Student: Which sequences are we working with?

Tutor: The target is the quinol monooxygenase YgiN from Chloroflexota: METHVIIGFKIKPDQVDKFTTHIKKIIPDTRSFEGCIDVGFYFNSDDENDLVVFESWESRAHYEKYFAWRTETGALGAIASYLDDEPSIRYLTKSDI

The starting binder is an antibody Fv: VH: EVQLQESGPSLVKPSQTLSLTCSVTGDSITFSIQNWIRKFPGNKLEYMGYILFKGYLYYNPSLKSRISITRDTSKNQYYLQLNSVTTEDTATYYCARRELNGVEYYWGQGTTLTVSS VL: DVLMTQTPLSLPVSLGDQASISCRSSQSLLDKYGDYGLEWYLQKPGQSPKLLIYKVSNRFSGVPDRFSGSGSGTDFTLKISRVEAEDLGVYYCFQRDLLQSTFGAGTKLELK

Structure prediction before any mutation:
Amino acid sequence: METHVIIGFKIKPDQVDKFTTHIKKIIPDTRSFEGCIDVGFYFNSDDENDLVVFESWESRAHYEKYFAWRTETGALGAIASYLDDEPSIRYLTKSDI
Amino acid sequence: EVQLQESGPSLVKPSQTLSLTCSVTGDSITFSIQNWIRKFPGNKLEYMGYILFKGYLYYNPSLKSRISITRDTSKNQYYLQLNSVTTEDTATYYCARRELNGVEYYWGQGTTLTVSS
Amino acid sequence: DVLMTQTPLSLPVSLGDQASISCRSSQSLLDKYGDYGLEWYLQKPGQSPKLLIYKVSNRFSGVPDRFSGSGSGTDFTLKISRVEAEDLGVYYCFQRDLLQSTFGAGTKLELK
């Protein structure tokens, strides 16, 4: 079942450019990872340190494999120093509304 | 120095819920992996699961219907709940943490929990 | 799910013996970067497990050079060149994989 993931990053003041530069380096491997359909990045218009990532994956299992891979290869640890708080995460399925 | 301490009851009756707390001192749990492991009589180790962030967790499939791992970063604690216990759940329970970039786990001393009528 | 089969389950030795412990996985442990998350732990009586070897063959800090790890694919080995009394206890192989973290059943290294 297709899974949509919304991730919220609270970036430390004055760290947005460093964070973005790091993300640009690693994101090609995200987009090519098995089961990745789409990844989009959105800054909050009212808060420049608030980044929302919207991802679509073929299944929740595909995303969980990707996330485990990022954690074990150190990518998540590398970006943690730029963050004010833990990331938020929501797993979504399409509604008929 | 990072230290972990398990706390909770030492005896639980069958069909009840086992609840344990891991208290961490010396560093924040926010960006580390919080794990539960248990050791059965006879020395078998079982990796039970972990929590990293709210919404990022893993449960051993053998426990998936019964286990819950949660955390409270403001208290620097994380928790294990195991529902519907049987005598097969008698074990020494360890909490353990790992830094995201670290190799070593930091282990608690372990707490022995007996399931008996 | 990955199964970790550890042999032998009990290994009686005399001090000074060479010891060898095998760990086999039901599928390859090779990751996307060409690394293995295969680890070895020793648990002595009354202690928590202690890391000996990580990534198949790397000795953790403070681990004596009489311990060595090797292997690839699905087959891995821990060797102790000369067993000392402090080496007695239960040895575990472990797969470090956040989706499938799994211990082997353990090998008890004990005196004959």
């Amino acid at each position: 079942m297709e899974t949509h993931v919304i991730i919220g990053f609270k970036i430390k003041p004055d760290q947005v450019d460093k964070f973005t530069t790091h993300i640009k380096k690693i994101i090609p491997d995200t987009r090519s990872f098995e089961g990745c359909i789409d990844v989009g990045f959105y800054f909050n218009s009212d808060d420049e340190n608030d980044l929302v990532v919207f991802e679509s994956w073929e299944s929740r299992a595909h995303y969980e494999k990707y996330f485990a891979w990022r954690t074990e290869t150190g990518a998540l640890g590398a970006i943690a120093s730029y963050l004010d708080d833990e990331p938020s995460i929501r797993y979504l399925t399409k509604s008929d509304i | 120095e990072v230290q972990l301490q398990e706390s909770g009851p030492s005896l639980v009756k069958p069909s009840q819920t086992l609840s344990l707390t891991c208290s961490v001192t010396g560093d924040s749990i926010t960006f580390s992996i919080q794990n539960w492991i248990r050791k059965f009589p006879g020395n078998k180790l079982e990796y039970m699961g972990y929590i990293l962030f709210k919404g990022y967790l893993y449960y051993n499939p053998s426990l998936k219907s019964r286990i819950s791992i949660t955390r409270d970063t403001s208290k620097n604690q994380y928790y294990l709940q195991l529902n519907s216990v049987t005598t097969e759940d008698t074990a020494t329970y360890y909490c353990a943490r790992r830094e995201l970039n670290g190799v070593e786990y930091y282990w608690g001393q372990g707490t022995t929990l007996t399931v008996s009528s | 799910d990955v199964l970790m089969t550890q042999t032998p389950l009990s290994l009686p030795v005399s001090l000074g013996d060479q010891a060898s412990i095998s760990c086999r996985s039901s599928q390859s442990l090779l990751d996307k970067y060409g690394d293995y998350g295969l680890e070895w732990y020793l648990q002595k009586p009354g202690q928590s497990p202690k890391l000996l070897i990580y990534k198949v063959s790397n000795r953790f800090s403070g681990v004596p050079d009489r311990f060595s790890g090797s292997g690839s694919g699905t087959d891995f080995t821990l060797k102790i060149s000369r067993v000392e009394a402090e080496d007695l206890g239960v040895y575990y192989c472990f797969q470090r994989d956040l989706l499938q973290s799994t211990f082997g059943a353990g090998t008890k290294l004990e005196l004959k």

Student: Where does it sit?

Tutor: In the model, the light-chain loops and heavy-chain CDR-H3 lie along a helical stretch of the target, from E64 to G77. CDR-H1 and CDR-H2 reach target F67 and the region from A80 to Y91, which includes an acidic loop and a strand. Numbering runs sequentially along each chain. All structures are computed, as is every verdict on whether a mutation helps, harms or preserves binding; nothing is measured. Each design is compared with its parent, the best so far.

Student: What happens with heavy-chain K54G and light-chain Y33R?

Tutor: Predicted binding is weaker. In the parent, the CDR-H2 lysine only grazes target E86, while the CDR-L1 tyrosine rests against target W69 and T73. The mutant cannot be placed reliably, so its contacts are unknown, and neither mutation can be singled out.

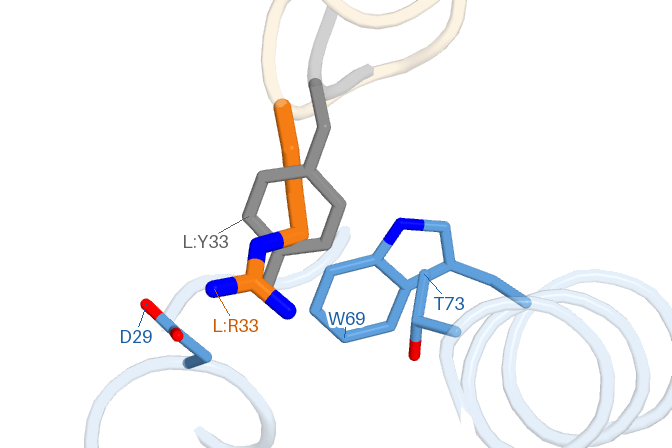
Light-chain Y33R near target D29, W69 and T73, with the old side chain gray, the new one orange and target residues blue. Only one of the repeated predictions is pictured each time, with dashes for its possible hydrogen bonds; the description keeps to bonds found in a majority of the models.

Student: And heavy-chain R98S with L100H?

Tutor: Predicted affinity falls sharply, and the pose becomes uncertain. These CDR-H3 residues supply a salt bridge to target E72 and packing against target L76 and G77. Serine lacks the charge and histidine is more polar than leucine, so either could be costly.

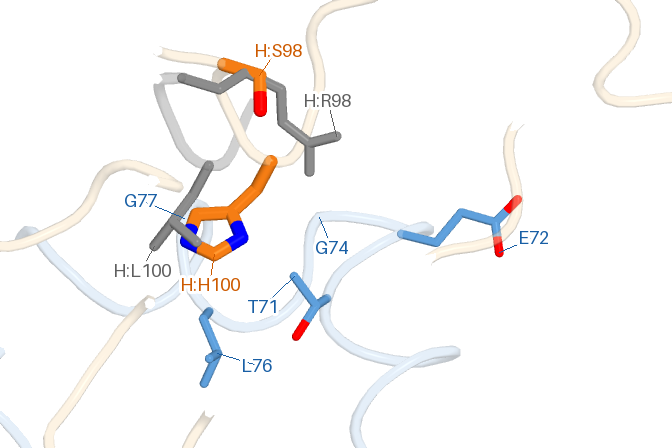
Heavy-chain R98S and L100H beside target E72, L76 and G77.

Student: How about heavy-chain F31W with Y56I?

Tutor: The pair is predicted to be neutral, so the parent stays. In CDR-H1, tryptophan keeps phenylalanine's contacts with target A80, L83 and E86 and adds P87. In CDR-H2, isoleucine keeps target F67 and adds I89. Meanwhile, heavy-chain G55 loses its backbone hydrogen bond to target Y91.

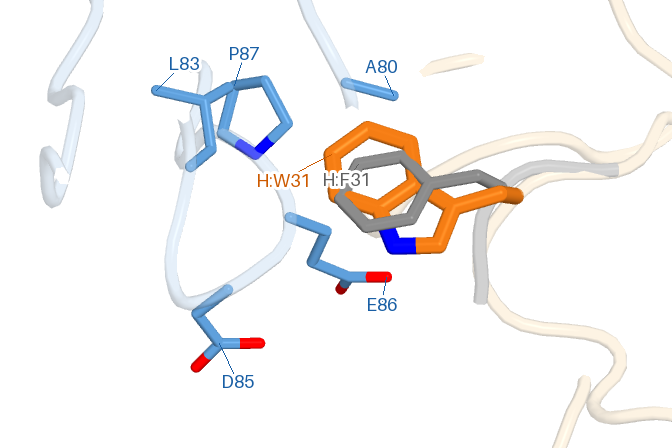
Heavy-chain F31W among target A80, L83, E86 and P87.

Student: What does heavy-chain F31L do?

Tutor: This design is predicted to bind more weakly, with no dependable pose. Leucine is hydrophobic too, so the patch at target A80, L83 and E86 probably needs the breadth of an aromatic ring.

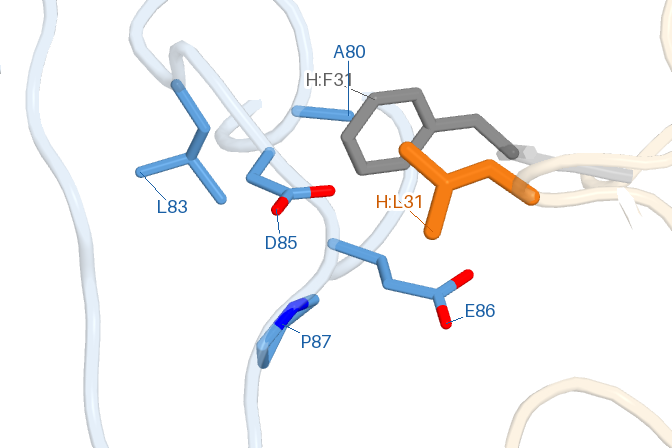
Heavy-chain F31L next to target A80, L83 and E86.

Student: And heavy-chain Y56I alone?

Tutor: Predicted binding is essentially unchanged, and the mutation is not kept. Isoleucine touches target F67, as tyrosine does, and also I89. A nonpolar side chain seems sufficient here, without a ring or hydroxyl.

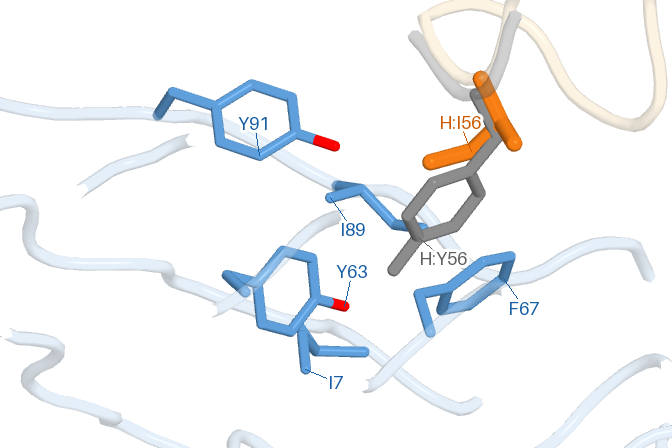
Heavy-chain Y56I near target F67 and I89.

Student: What about heavy-chain L52D?

Tutor: It is predicted to be strongly deleterious. This CDR-H2 leucine lies against target F67. The mutant has no trustworthy pose, but pressing a carboxylate against that ring would likely cost hydration and give little back.

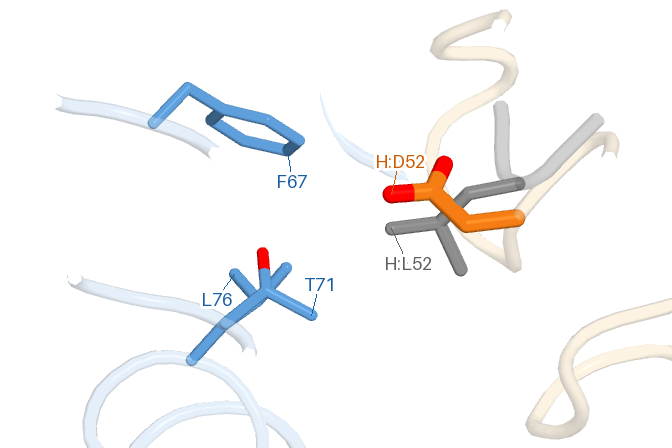
Heavy-chain L52D, overlaid on the parent's pose, with target F67, T71 and L76.

Student: How does heavy-chain N101S fare?

Tutor: Predicted affinity falls. The CDR-H3 asparagine sits against target G77, and with serine the placement is unclear. The shorter side chain may miss the helix or support the loop less well.

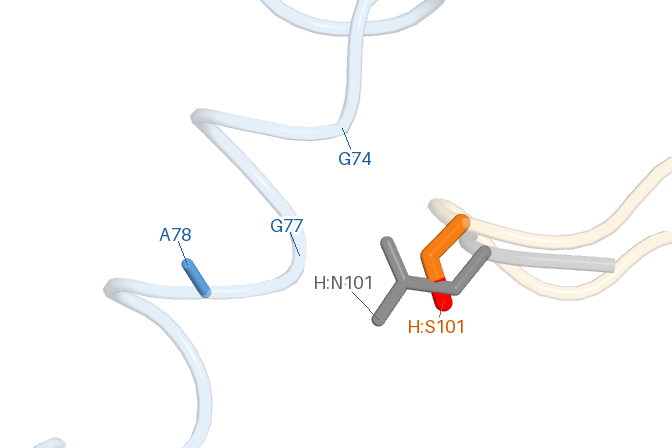
Heavy-chain N101S beside target G74, G77 and A78.

Student: Suppose heavy-chain F31W comes with G55L?

Tutor: Predicted binding is weaker, and no clear pose emerges. The tryptophan is tolerated alongside heavy-chain Y56I, so suspicion falls on the leucine, though it is not tested alone. Glycine, whose backbone hydrogen-bonds to target Y91, may allow a CDR-H2 turn that leucine strains.

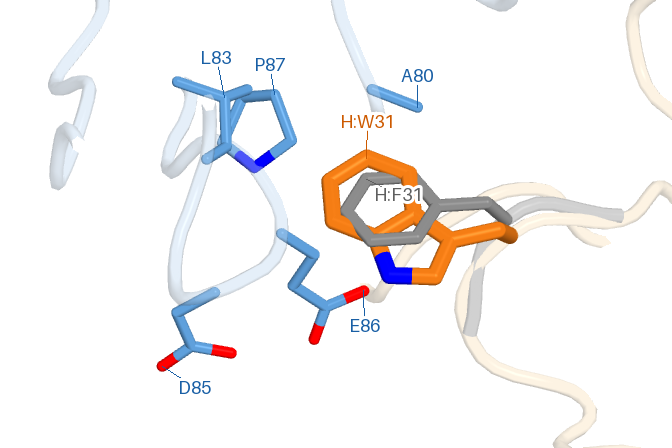
Heavy-chain F31W with target A80, L83, E86 and P87.

Student: What comes of light-chain Y33R with D97L?

Tutor: Predicted binding is stronger, and both mutations enter the parent. Arginine gives up tyrosine's contact with target W69, keeps T73 and hydrogen-bonds to the backbone of E72. In CDR-L3, light-chain position 97 has no persistent target contact before or after, but neighboring R96 gains a salt bridge to target E72. Light-chain L98 shifts from target T71 and E72 to K65, light-chain L99 picks up target T71, and the hydrogen bond from heavy-chain G55 disappears.

Student: So is the arginine responsible?

Tutor: We cannot tell. Adding a positive charge and removing a negative one could both suit this acidic surface. The arginine is at least acceptable here, which casts some suspicion on heavy-chain K54G in their earlier pairing.

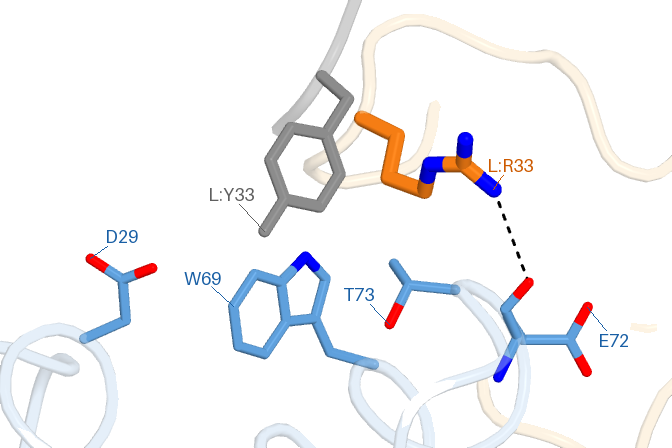
Light-chain Y33R near target W69, E72 and T73.

Student: And heavy-chain K54V with L100S?

Tutor: This design is predicted to bind much more weakly, and its pose is unresolved. The parent's lysine only brushes target E86 and I89, while its leucine covers target L76 and G77. Both polar replacements of that leucine accompany large predicted losses, suggesting a need for hydrophobic bulk, though each comes with another mutation.

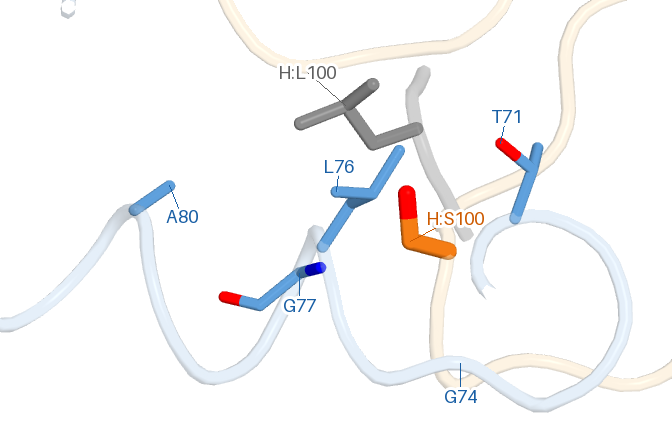
Heavy-chain L100S beside target L76 and G77.

Student: What about heavy-chain F53L with light-chain R33H?

Tutor: Together they are predicted to be deleterious. In CDR-H2, leucine keeps target P87 but loses E86, which heavy-chain K54 now contacts. Histidine rests on target W69, giving up T73 and the hydrogen bond to the E72 backbone. Both side chains have less reach, and either might explain the result.

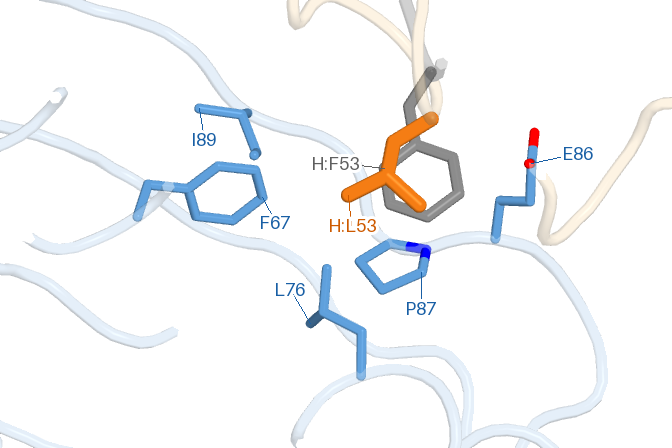
Heavy-chain F53L near target E86 and P87.

Student: How does heavy-chain T30K with Y56I turn out?

Tutor: Predicted affinity rises, and both are carried forward. In CDR-H1, threonine rests against target E86, whereas lysine forms a salt bridge with target D85. Isoleucine touches target F67 and I89, just as tyrosine does in this parent. Since heavy-chain Y56I alone is predicted to be neutral in the starting design, the new charge pair is the likelier cause.

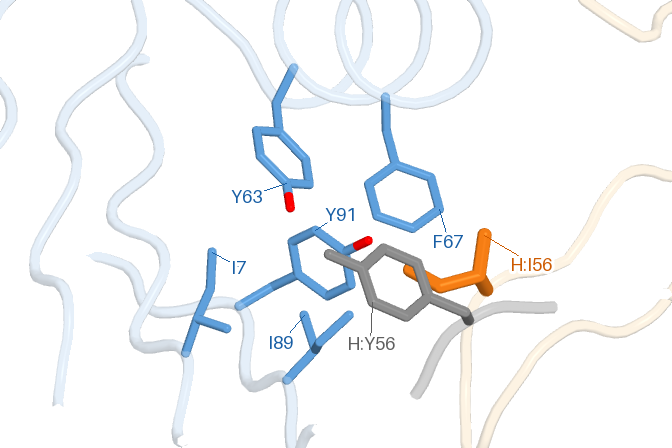
Heavy-chain Y56I with target F67 and I89.

Student: And heavy-chain I33F?

Tutor: It is predicted to bind more tightly and becomes the parent. This CDR-H1 isoleucine hardly reaches target T71, but phenylalanine sits firmly against it, probably filling a gap. Heavy-chain K54 also settles against target E86 and S88 and gains a backbone-to-backbone hydrogen bond with P87. Heavy-chain F53 leaves target E86, and light-chain L99 leaves target E72. The single mutation earns the credit, though part of its effect may be indirect.

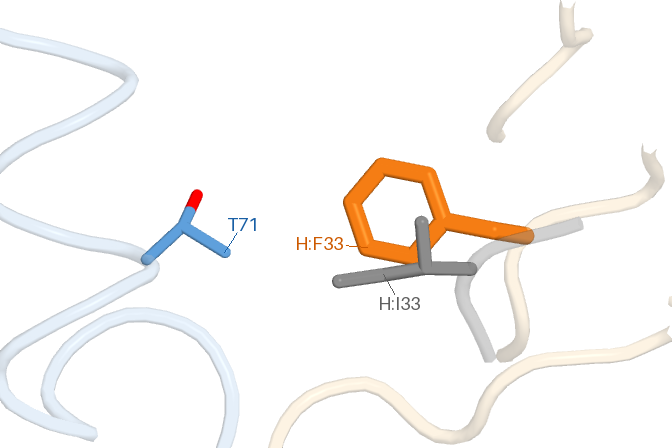
Heavy-chain I33F beside target T71.

Student: What happens with heavy-chain K54G and light-chain L99M?

Tutor: Predicted binding is far weaker. The parent's lysine contacts target E86 and S88 and pairs its backbone with P87 and I89; glycine merely skims that region, perhaps because the loop is looser. Methionine keeps target T71 but loses leucine's contacts with F67 and A68. New hydrogen bonds from heavy-chain N101 and light-chain R33 to the target backbone at G74 and T73, respectively, apparently cannot compensate.

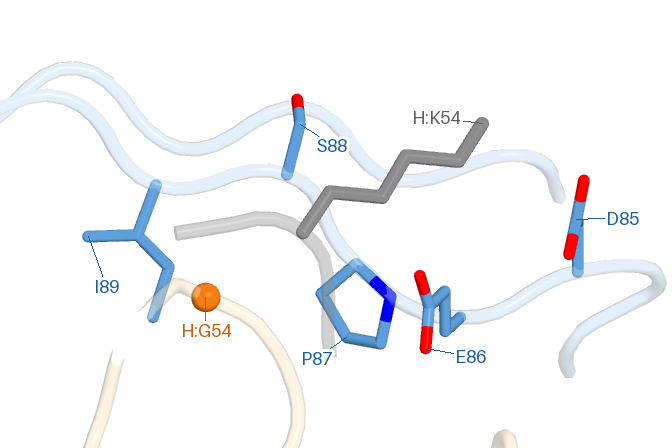
Heavy-chain K54G along target E86, P87, S88 and I89.

Student: And heavy-chain F31L with light-chain G37K?

Tutor: Predicted affinity drops steeply. Leucine retains only target E86, losing A80, L83 and D85. The CDR-L1 lysine reaches target E72, where glycine has no lasting contact, but forms no salt bridge. Heavy-chain K54 also loses its backbone bonds to target P87 and I89. This fits the earlier result for heavy-chain F31L, although the added lysine may contribute.

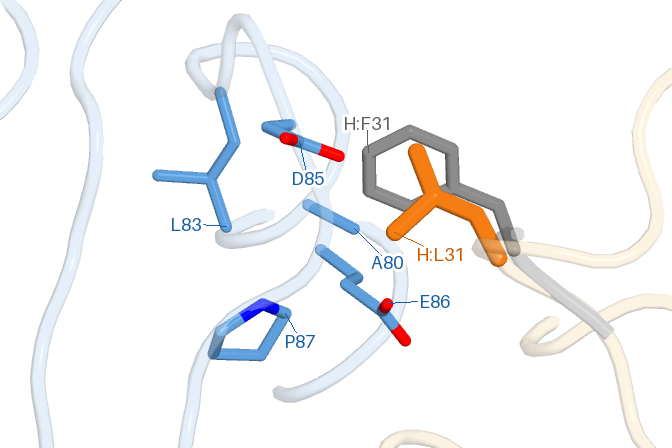
Heavy-chain F31L among target A80, L83, D85 and E86.

Student: What about heavy-chain F31L with light-chain L99R?

Tutor: That pair is predicted to be highly deleterious. The heavy-chain leucine again holds only target E86, and heavy-chain K54 loses its hold on target P87 and S88. Arginine makes a salt bridge with target E64 but abandons F67, A68 and T71. One new charge pair seems poor compensation for so much lost packing.

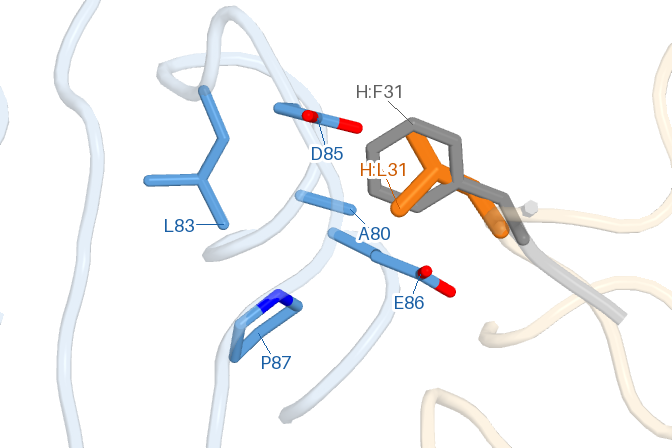
Heavy-chain F31L near target A80, L83, D85 and E86.

Student: Which design is best overall?

Tutor: The one carrying heavy-chain T30K, I33F and Y56I with light-chain Y33R and D97L. Its modelled interface is confident, and its predicted binding is far stronger than at the start: VH: EVQLQESGPSLVKPSQTLSLTCSVTGDSIKFSFQNWIRKFPGNKLEYMGYILFKGILYYNPSLKSRISITRDTSKNQYYLQLNSVTTEDTATYYCARRELNGVEYYWGQGTTLTVSS VL: DVLMTQTPLSLPVSLGDQASISCRSSQSLLDKRGDYGLEWYLQKPGQSPKLLIYKVSNRFSGVPDRFSGSGSGTDFTLKISRVEAEDLGVYYCFQRLLLQSTFGAGTKLELK

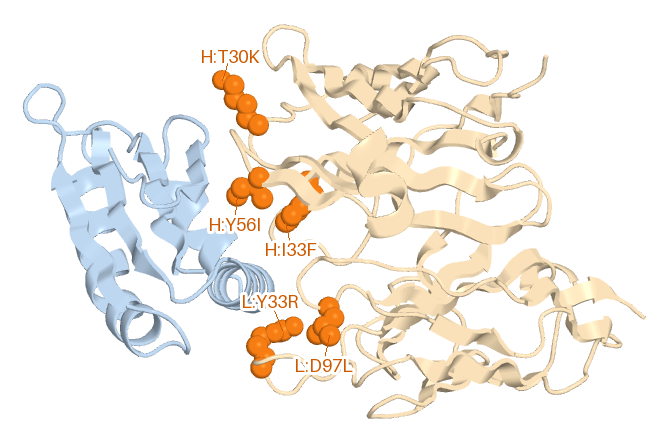
The final complex, with the target pale blue, the binder pale orange and side chains that differ from the start as orange spheres.

Student: So what does this target want from a binder?

Tutor: The predictions favor aromatic rings at heavy-chain 31, over target A80 and L83, and at heavy-chain 33, against target T71. They favor nonpolar cover for target F67 from heavy-chain L52 and light-chain L99, with either tyrosine or isoleucine at heavy-chain 56. Heavy-chain N101 is preferred to serine beside the helix.

Positive charge appears to suit the acidic loop, where heavy-chain K30 pairs with target D85 and the heavy-chain framework residue R71 with E86. Paired mutations also suggest, less firmly, keeping heavy-chain K54 along the target strand, heavy-chain F53 and L100 near target L76 and G77, and light-chain R33 at the backbone of target E72, together with light-chain L97.

The clearest things to avoid are aspartate at heavy-chain 52 and leucine at heavy-chain 31. With less certainty, the predictions also discourage polar residues at heavy-chain 100, replacing heavy-chain G55 or R98, and trading hydrophobic packing for a salt bridge.